Client: The target is ribosome hibernation promoting factor from Gemmatimonadota.

Target sequence: MRISMTARHFELSDTLRRHVENRLAGLDKYHQRATRVEVTLTDEKREKRVEAHAFVDGDHDIHAEASASDFRTAVNRLSEKLGRQMKRRRDRRVNHKAPRLNEQIPTQEGVEGSES

Starting minibinder: GSSELNVPIKVWIEPDGSLVVRIRDLKGRFFLVIFKFEDDDSKLTEEDLREIRERARREVLEVAGKSGDEIARKVEEEIKRKVEELLRR

Computed backbone of the complex, before any changes:
Amino acid sequence: MRISMTARHFELSDTLRRHVENRLAGLDKYHQRATRVEVTLTDEKREKRVEAHAFVDGDHDIHAEASASDFRTAVNRLSEKLGRQMKRRRDRRVNHKAPRLNEQIPTQEGVEGSES
Amino acid sequence: GSSELNVPIKVWIEPDGSLVVRIRDLKGRFFLVIFKFEDDDSKLTEEDLREIRERARREVLEVAGKSGDEIARKVEEEIKRKVEELLRR
């Protein structure tokens, strides 16, 4: 997975950069085929804004943004939003197993061998 | 001199293989573009280099506005120069 970061109007510290990388690496648990993630961090005086575009193989890009009074908090919020969107995409790809009728009427076929 | 000649641009590769481009904007504000490769620099292709330069140019233009064209060109040249140095190793 390729990561690119742009910091606008401030100098991106090594600590913050690693924080972003660690949070994005944590998204692997959703088994996404993200080929690259583009992150933009912008210092807008009163708030710190972060935005990300995750490019997922064979699927639409995932977009998220978040703001906070500091970048670490904003990145945490961004990571949570990305994770929720990636989880929804994964759940759709796993075909939403829960909704099928055969899912839970085992009694309809197994319980009443008398009726079938 | 011209103000575009006074814009500090640094490009380097970190031990983890990340290509880092550091640019100070015209107002002394800072912005930074980091390109993280999966692996080894030896896998860098001409398509990768073109994409990196194009993305760096876009980011410069977003931040610098009207005066960004010359800065973007200098950034692309610095990226090209640094990558050529790495390929020679």

Consultant: All structures and binding effects here, however plausible, are computed rather than measured.

Client: Rate the binder mutations V33S/R55S as positive, negative, or null for affinity.

Consultant: Negative, most likely. In the parent sequence, helix residue Arg55 hydrogen-bonds to target Ser4 and rests against target Glu38, while strand residue Val33 grazes target Met5 and Thr6. The variant cannot be placed reliably. Serine may lack the reach, but either mutation could be responsible.

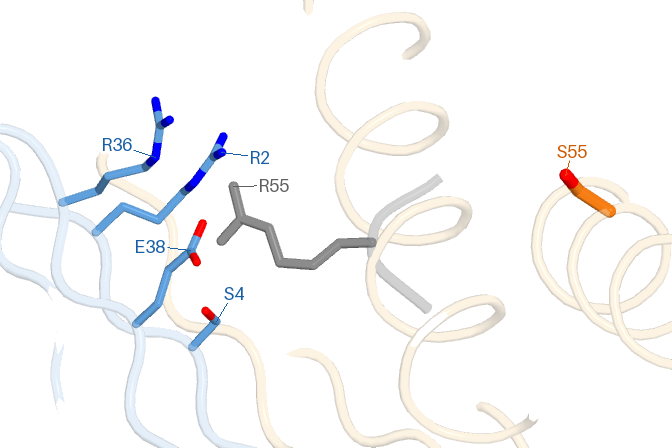
R55S overlaid on the earlier pose near target Ser4 and Glu38, with the old side chain gray, the new orange and target residues blue. Dashes in these pictures mark polar contacts in a single prediction; the description keeps to bonds found in a majority of the models.

Client: Any binding benefit from F30Y/F31L?

Consultant: No predicted benefit, no harm. On the binder's contact strand, Tyr30 lies against target Phe10 and Glu11 as phenylalanine did, consistent with keeping the ring. Position 31 trades target Arg8 for Thr6.

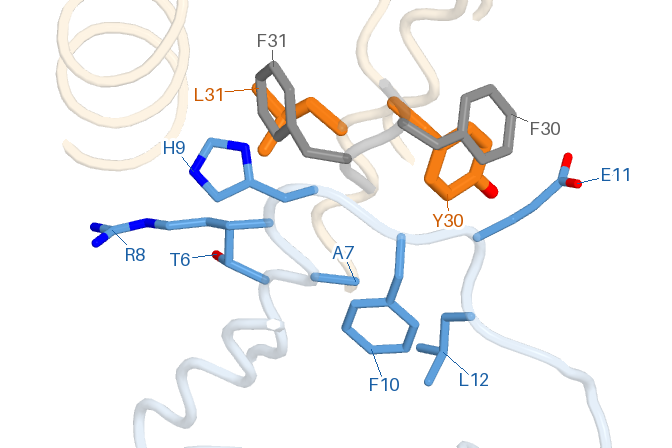
F30Y/F31L beside target Thr6, Arg8, Phe10 and Glu11.

Client: Compared with the parent sequence, does R29K/F30I improve binding?

Consultant: No, predicted binding is on a par. Binder loop residue Arg29 leans on target His9, and binder Phe30 on target Phe10 and Glu11. Their replacements only brush that loop, suggesting the original packing is dispensable in this pose.

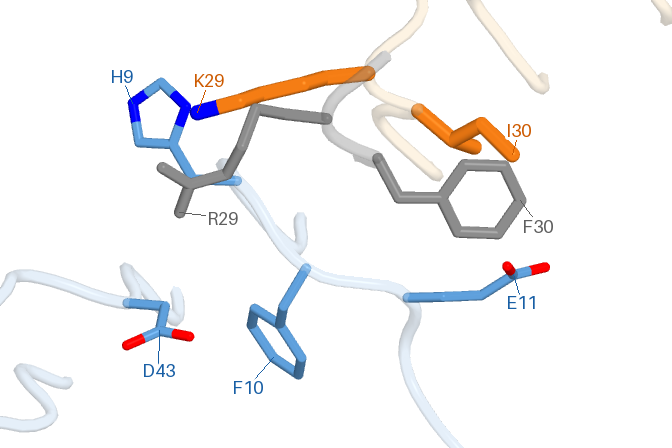
R29K/F30I near target His9, Phe10 and Glu11.

Client: Will F37V/E51I let the binder engage the target more strongly?

Consultant: Yes, more strongly in the prediction, and both mutations are kept. Helix position 51 exchanges salt bridges to target Arg2 and Arg36 for packing against Arg36, whose aliphatic stem can suit isoleucine. Loop residue Val37 grazes target Met1, where Phe37 had no stable contact. Binder Arg55 also gains packing and a hydrogen bond to the backbone at target Ser4. Neither mutation can take sole credit.

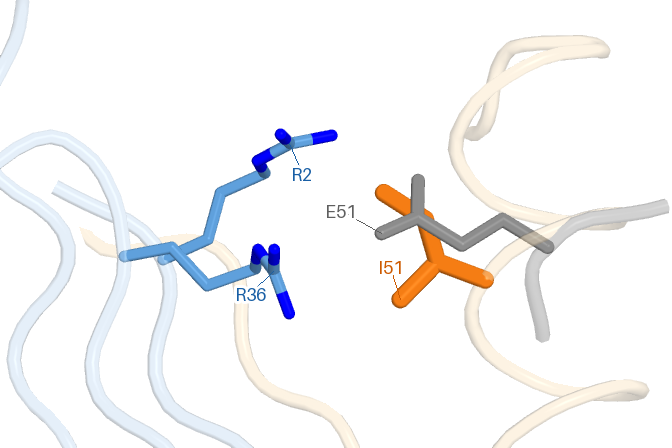
E51I beside target Arg2 and Arg36.

Client: Is F30H/E62W positive, negative, or null for affinity?

Consultant: Null, most likely. Binder position 30 loses its backbone hydrogen bond to target His9 and its packing with Phe10 and Glu11. On the helix, Trp62 meets target Arg8 as glutamate did, and binder Val37 gains contact with target Arg2, perhaps compensating.

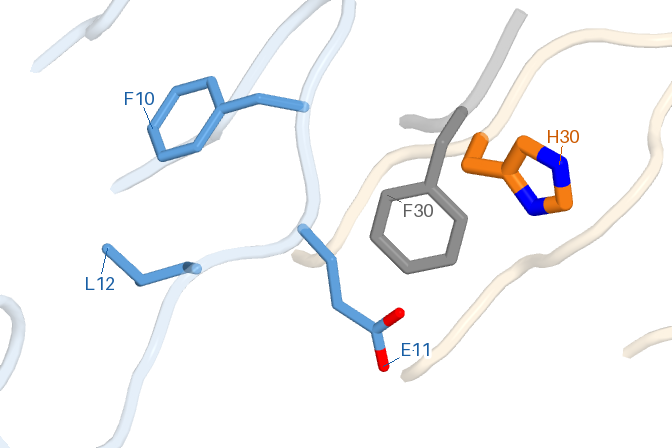
F30H near target Phe10, Glu11 and Leu12.

Client: Does L32R/V33H bring any binding benefit?

Consultant: Yes, a predicted benefit, so both join the parent sequence. Arg32 keeps the backbone bond to target Ala7 and replaces leucine's packing against target Leu12 with a hydrogen bond to its backbone and a salt bridge to Glu11. His33 hydrogen-bonds to target Thr6, which valine simply rested against. Binder Arg55 moves from target Ser4 to Thr6. The added polar pairing plausibly explains the gain.

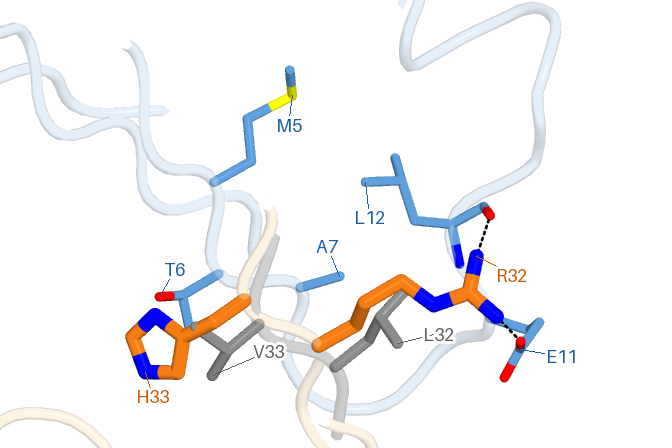
L32R/V33H with target Thr6, Ala7, Glu11 and Leu12.

Client: Does I34L/E59Q bind better than the parent sequence?

Consultant: No, predicted binding declines sharply, leaving no dependable placement. Binder Ile34 pairs with target Met5's backbone and contacts Arg17, while helix residue Glu59 forms a salt bridge with target Arg8. Losing that charge, or isoleucine's strand-favoring branched shape, could be costly.

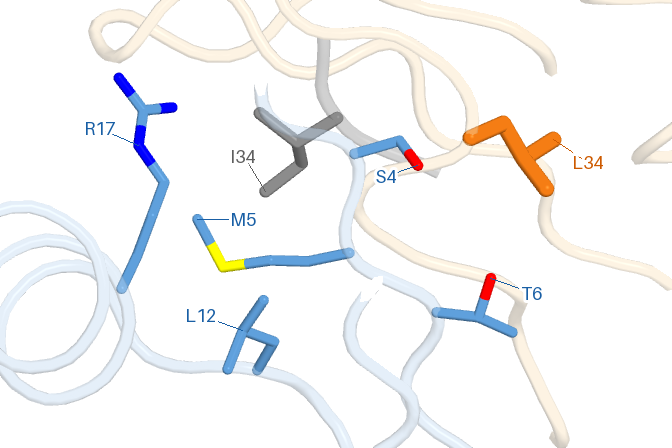
I34L overlaid on the earlier pose near target Met5 and Arg17.

Client: Will I34D/E38L make the binder hold more strongly?

Consultant: No, less strongly, by prediction. Asp34 keeps the backbone bond to target Met5 and turns packing with Arg17 into a salt bridge. Loop residue Leu38 removes a like-charge pairing with target Asp28 and engages Met1 and Ile3. These contacts look favorable and don't explain the decline, although binder Lys36 now sits near the similarly charged target Arg17.

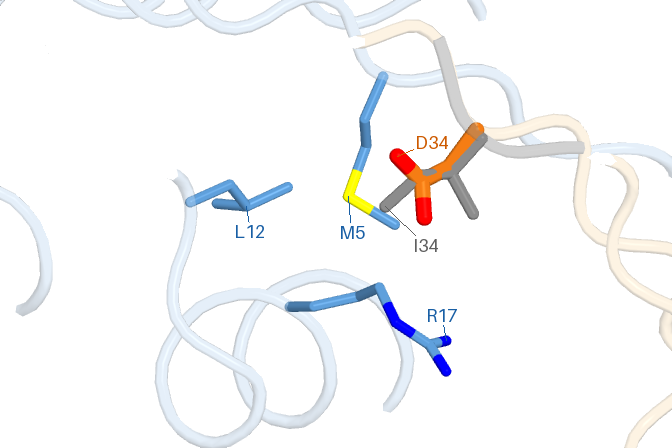
I34D beside target Met5, Leu12 and Arg17.

Client: Rate P8K/K36Q for affinity: positive, negative, or null.

Consultant: Positive, most likely, and both carry forward. Binder position 8, in the first strand, has no lasting target contact before or after. Lys36 paired with target Ile3's backbone and touched Glu21, whereas Gln36 sits against target Ser4.

The pose shifts, sliding the strand pairing by one residue: binder positions 31, 33, 35 and 37 now pair with target His9, Ala7, Met5 and Ile3. Binder Phe31 takes over Phe30's role. Which mutation drives the shift is unclear.

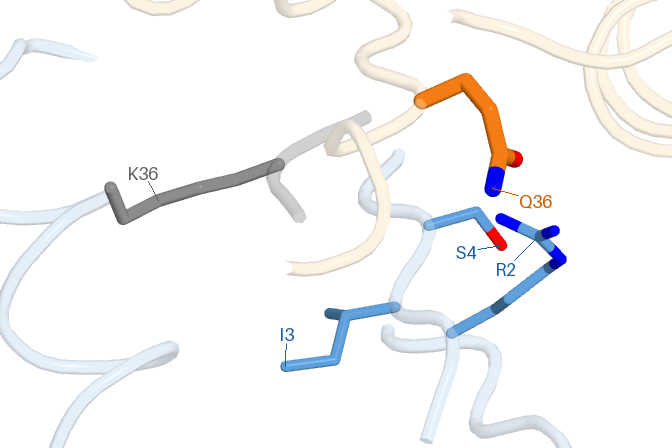
K36Q near target Arg2, Ile3 and Ser4, with the old binder overlaid on the new pose.

Client: Any gain in binding from R32Y/V37F?

Consultant: None. It's a large predicted liability. Arg32 lay along target Arg8, while Tyr32 only skims target Met5 and Thr6. Phe37 loses valine's hold on target Ile3 and Glu21. The pose moves and backbone bonds to target Ala7 and His9 vanish, suggesting disrupted strand pairing.

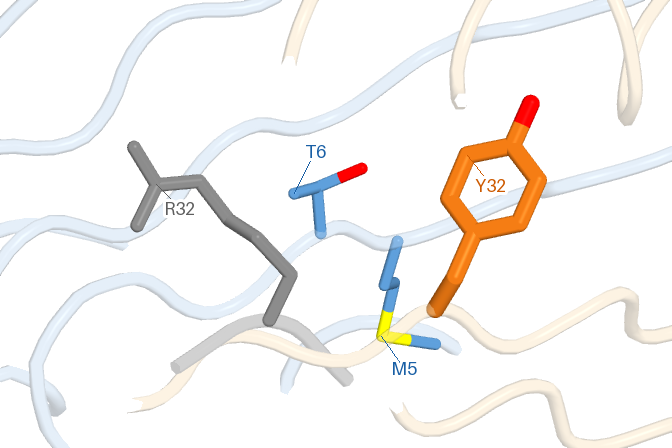
R32Y near target Met5 and Thr6, with the old binder overlaid on the new pose.

Client: Against the parent sequence, is binding improved by S18D/R55K?

Consultant: No, computed binding falls steeply, and no reliable complex emerges. Binder Arg55 hydrogen-bonds to target Thr6 and Thr40 and bridges to Glu38, a network that lysine's single amine probably cannot reproduce. Ser18, on the binder's second strand, only grazes target Arg17, but its mutation may contribute too.

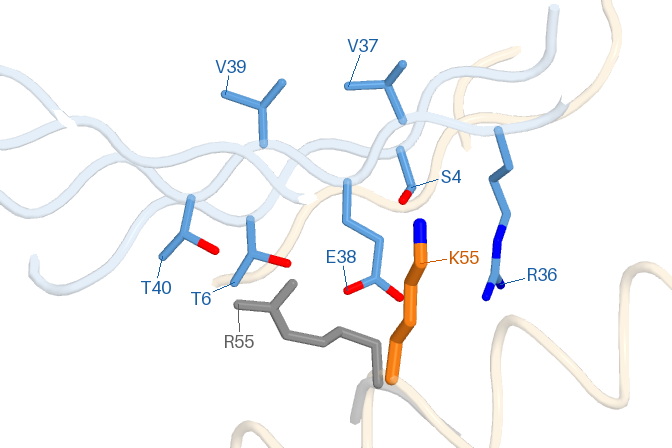
R55K overlaid on the earlier pose near target Thr6, Glu38 and Thr40.

Client: Will R32L/V37F engage the target more strongly?

Consultant: No, far less strongly in the model. Position 32 leaves target Arg8 for Thr6. Phe37 keeps valine's contacts this time and adds target Met5 and Arg17, but binder Ile34 loses target Thr6, and binder Arg58 loses its salt bridge to target Glu38. Extra local packing apparently cannot offset the losses elsewhere.

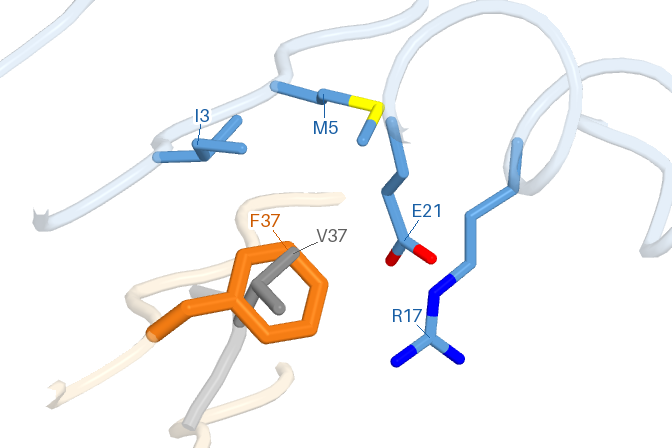
V37F among target Ile3, Met5, Arg17 and Glu21.

Client: How does F31K/F35Y rate for affinity?

Consultant: Strongly negative, most likely, with no trustworthy pose. Binder Phe31 covers target His9, Phe10 and Glu11, and binder Phe35 nestles against target Leu12 and Arg17. Adding a charge at one site and a hydroxyl at the other may spoil nonpolar packing.

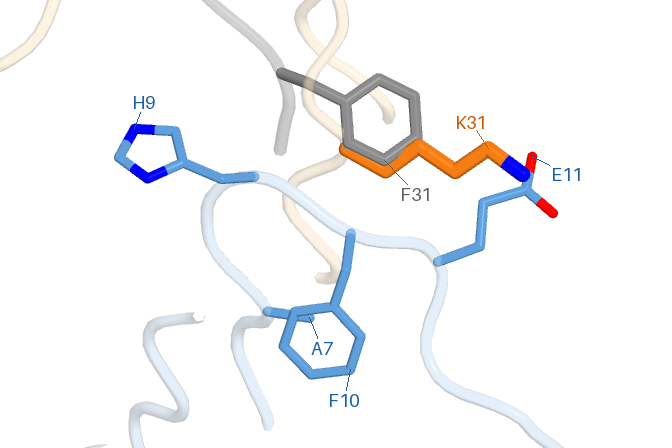
F31K overlaid on the earlier pose near target His9, Phe10 and Glu11.

Client: Any binding benefit from F35W/E59V?

Consultant: None. It's a major predicted liability, and the binder's placement becomes uncertain. Tryptophan may be too bulky beside target Leu12 and Arg17, while valine cannot make Glu59's salt bridge to target Arg8. This step doesn't separate the two.

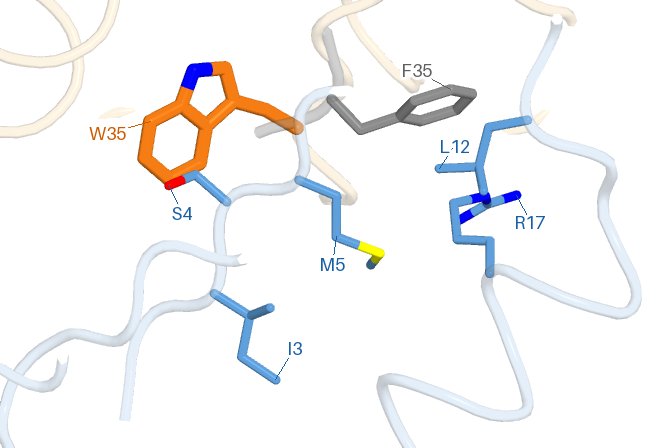
F35W overlaid on the earlier pose near target Met5, Leu12 and Arg17.

Client: Does F31M/V37L improve on the parent sequence's binding?

Consultant: No, expected binding is about level, so the parent stays. Met31 retains the backbone bond to target His9 and packing with Phe10 and Glu11. Leu37 reproduces valine's contacts with target Ile3 and Glu21. Both sites seem to tolerate these nonpolar substitutes.

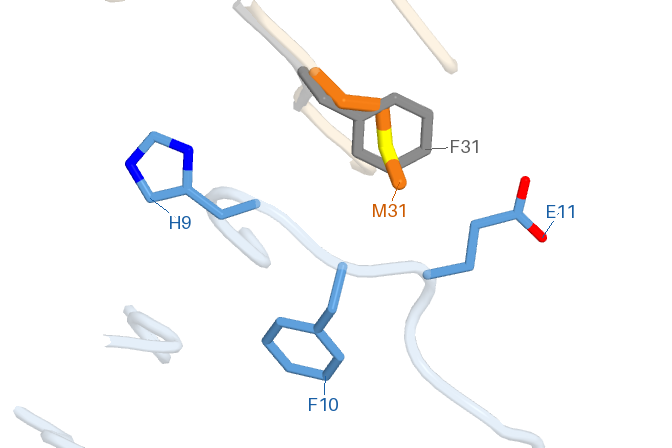
F31M beside target His9, Phe10 and Glu11.

Client: Will F31N/R32Y strengthen engagement?

Consultant: No, it is predicted to be much weaker. Asn31 keeps the backbone bond to target His9 but loses phenylalanine's packing, while Tyr32 still meets target Arg8. Binder His33 loses target Leu12, and binder Arg58 loses target Glu38. Backbone pairing alone appears insufficient.

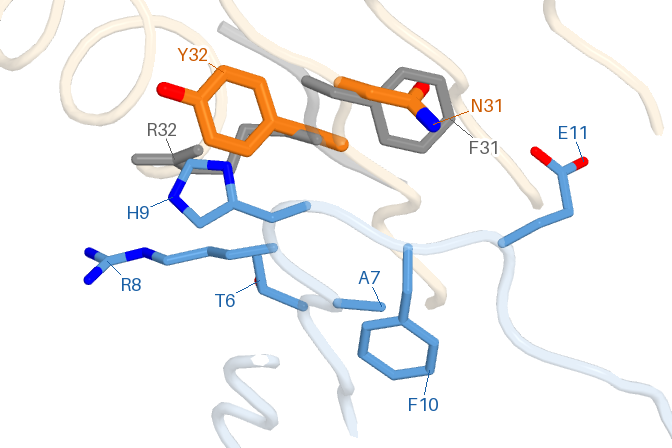
F31N/R32Y along target Arg8, His9, Phe10 and Glu11.

Client: Rate R32T/V37W as positive, negative, or null.

Consultant: Negative for affinity, most likely. Thr32 swaps packing with target Arg8 for a hydrogen bond to Ala7's backbone, and Trp37 preserves valine's contacts. However, binder His33 and Ile34 lose their packing with target Leu12 and Thr6, respectively, which may loosen the strand's middle.

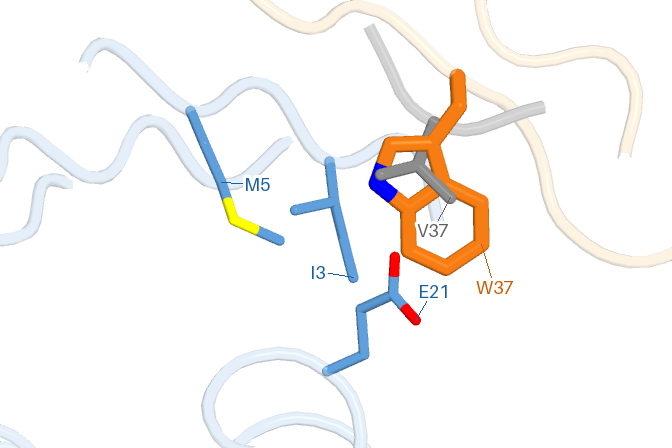
V37W near target Ile3, Met5 and Glu21.

Client: Is there a binding benefit from E38K/D39E?

Consultant: Yes, a predicted benefit, and both loop mutations are kept. Position 38 has no persistent contact either way. Asp39 only brushed target Met1 and Arg2, whereas the longer Glu39 hydrogen-bonds to Met1's backbone. Binder Thr45 and Glu47 also engage target Arg2. Securing this end may outweigh binder Arg50 approaching the like-charged target Arg36.

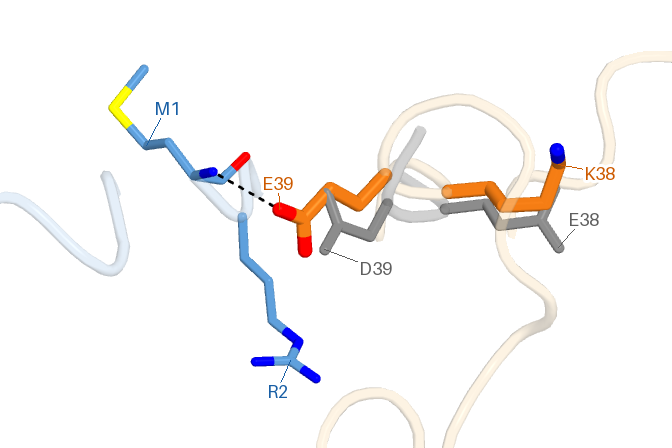
E38K/D39E beside target Met1 and Arg2.

Client: Compared with the parent sequence, does R22V/I34V bind better?

Consultant: No, predicted binding drops greatly, with no convincing docked arrangement. On the binder's second strand, Val22 cannot form Arg22's salt bridge to target Glu11, and Val34 shortens a side chain resting on target Thr6. Either loss could matter.

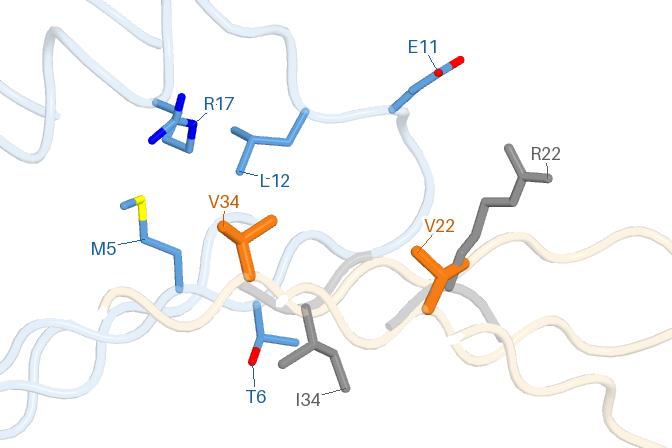
R22V/I34V near target Thr6 and Glu11.

Client: Which design is best overall?

Consultant: The one combining P8K/L32R/V33H/K36Q/F37V/E38K/D39E/E51I, predicted to bind far better than the start: GSSELNVKIKVWIEPDGSLVVRIRDLKGRFFRHIFQVKEDDSKLTEEDLRIIRERARREVLEVAGKSGDEIARKVEEEIKRKVEELLRR

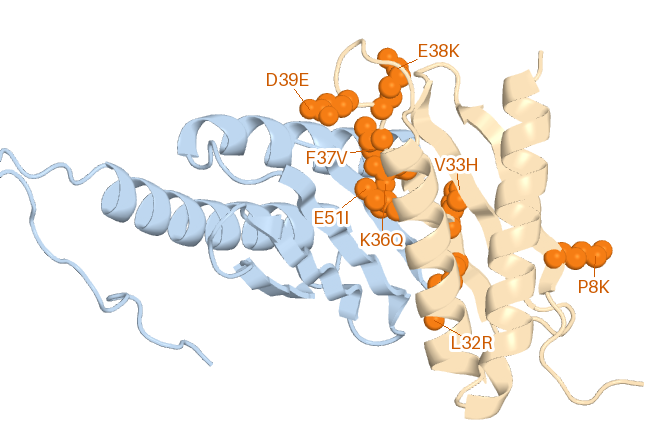
The final complex, with the target pale blue, the binder pale orange and side chains differing from the start as orange spheres.

Client: What does this target want from a binder?

Consultant: The predictions favor backbone pairing from binder positions 31, 33, 35 and 37 to target His9, Ala7, Met5 and Ile3. The preferred side chains are phenylalanine or methionine at 31, arginine at 32, hydrogen-bonding histidine at 33, isoleucine at 34, phenylalanine at 35, and valine or leucine at 37.

Around that strand, they favor long polar side chains: binder Arg22 for target Glu11, binder Arg55 and Arg58 for target Glu38, binder Glu59 for target Arg8, and binder Glu39 for target Met1's backbone. Binder Ile51 supplies nonpolar contact with target Arg36.

Because mutations come in pairs, individual preferences remain inferences. Still, the predictions argue against polar residues at 31, larger rings at 35, aromatics at 37, and replacing the final binder's Arg22, Arg32, Ile34, Arg55 or Glu59, even where the substitute looks conservative.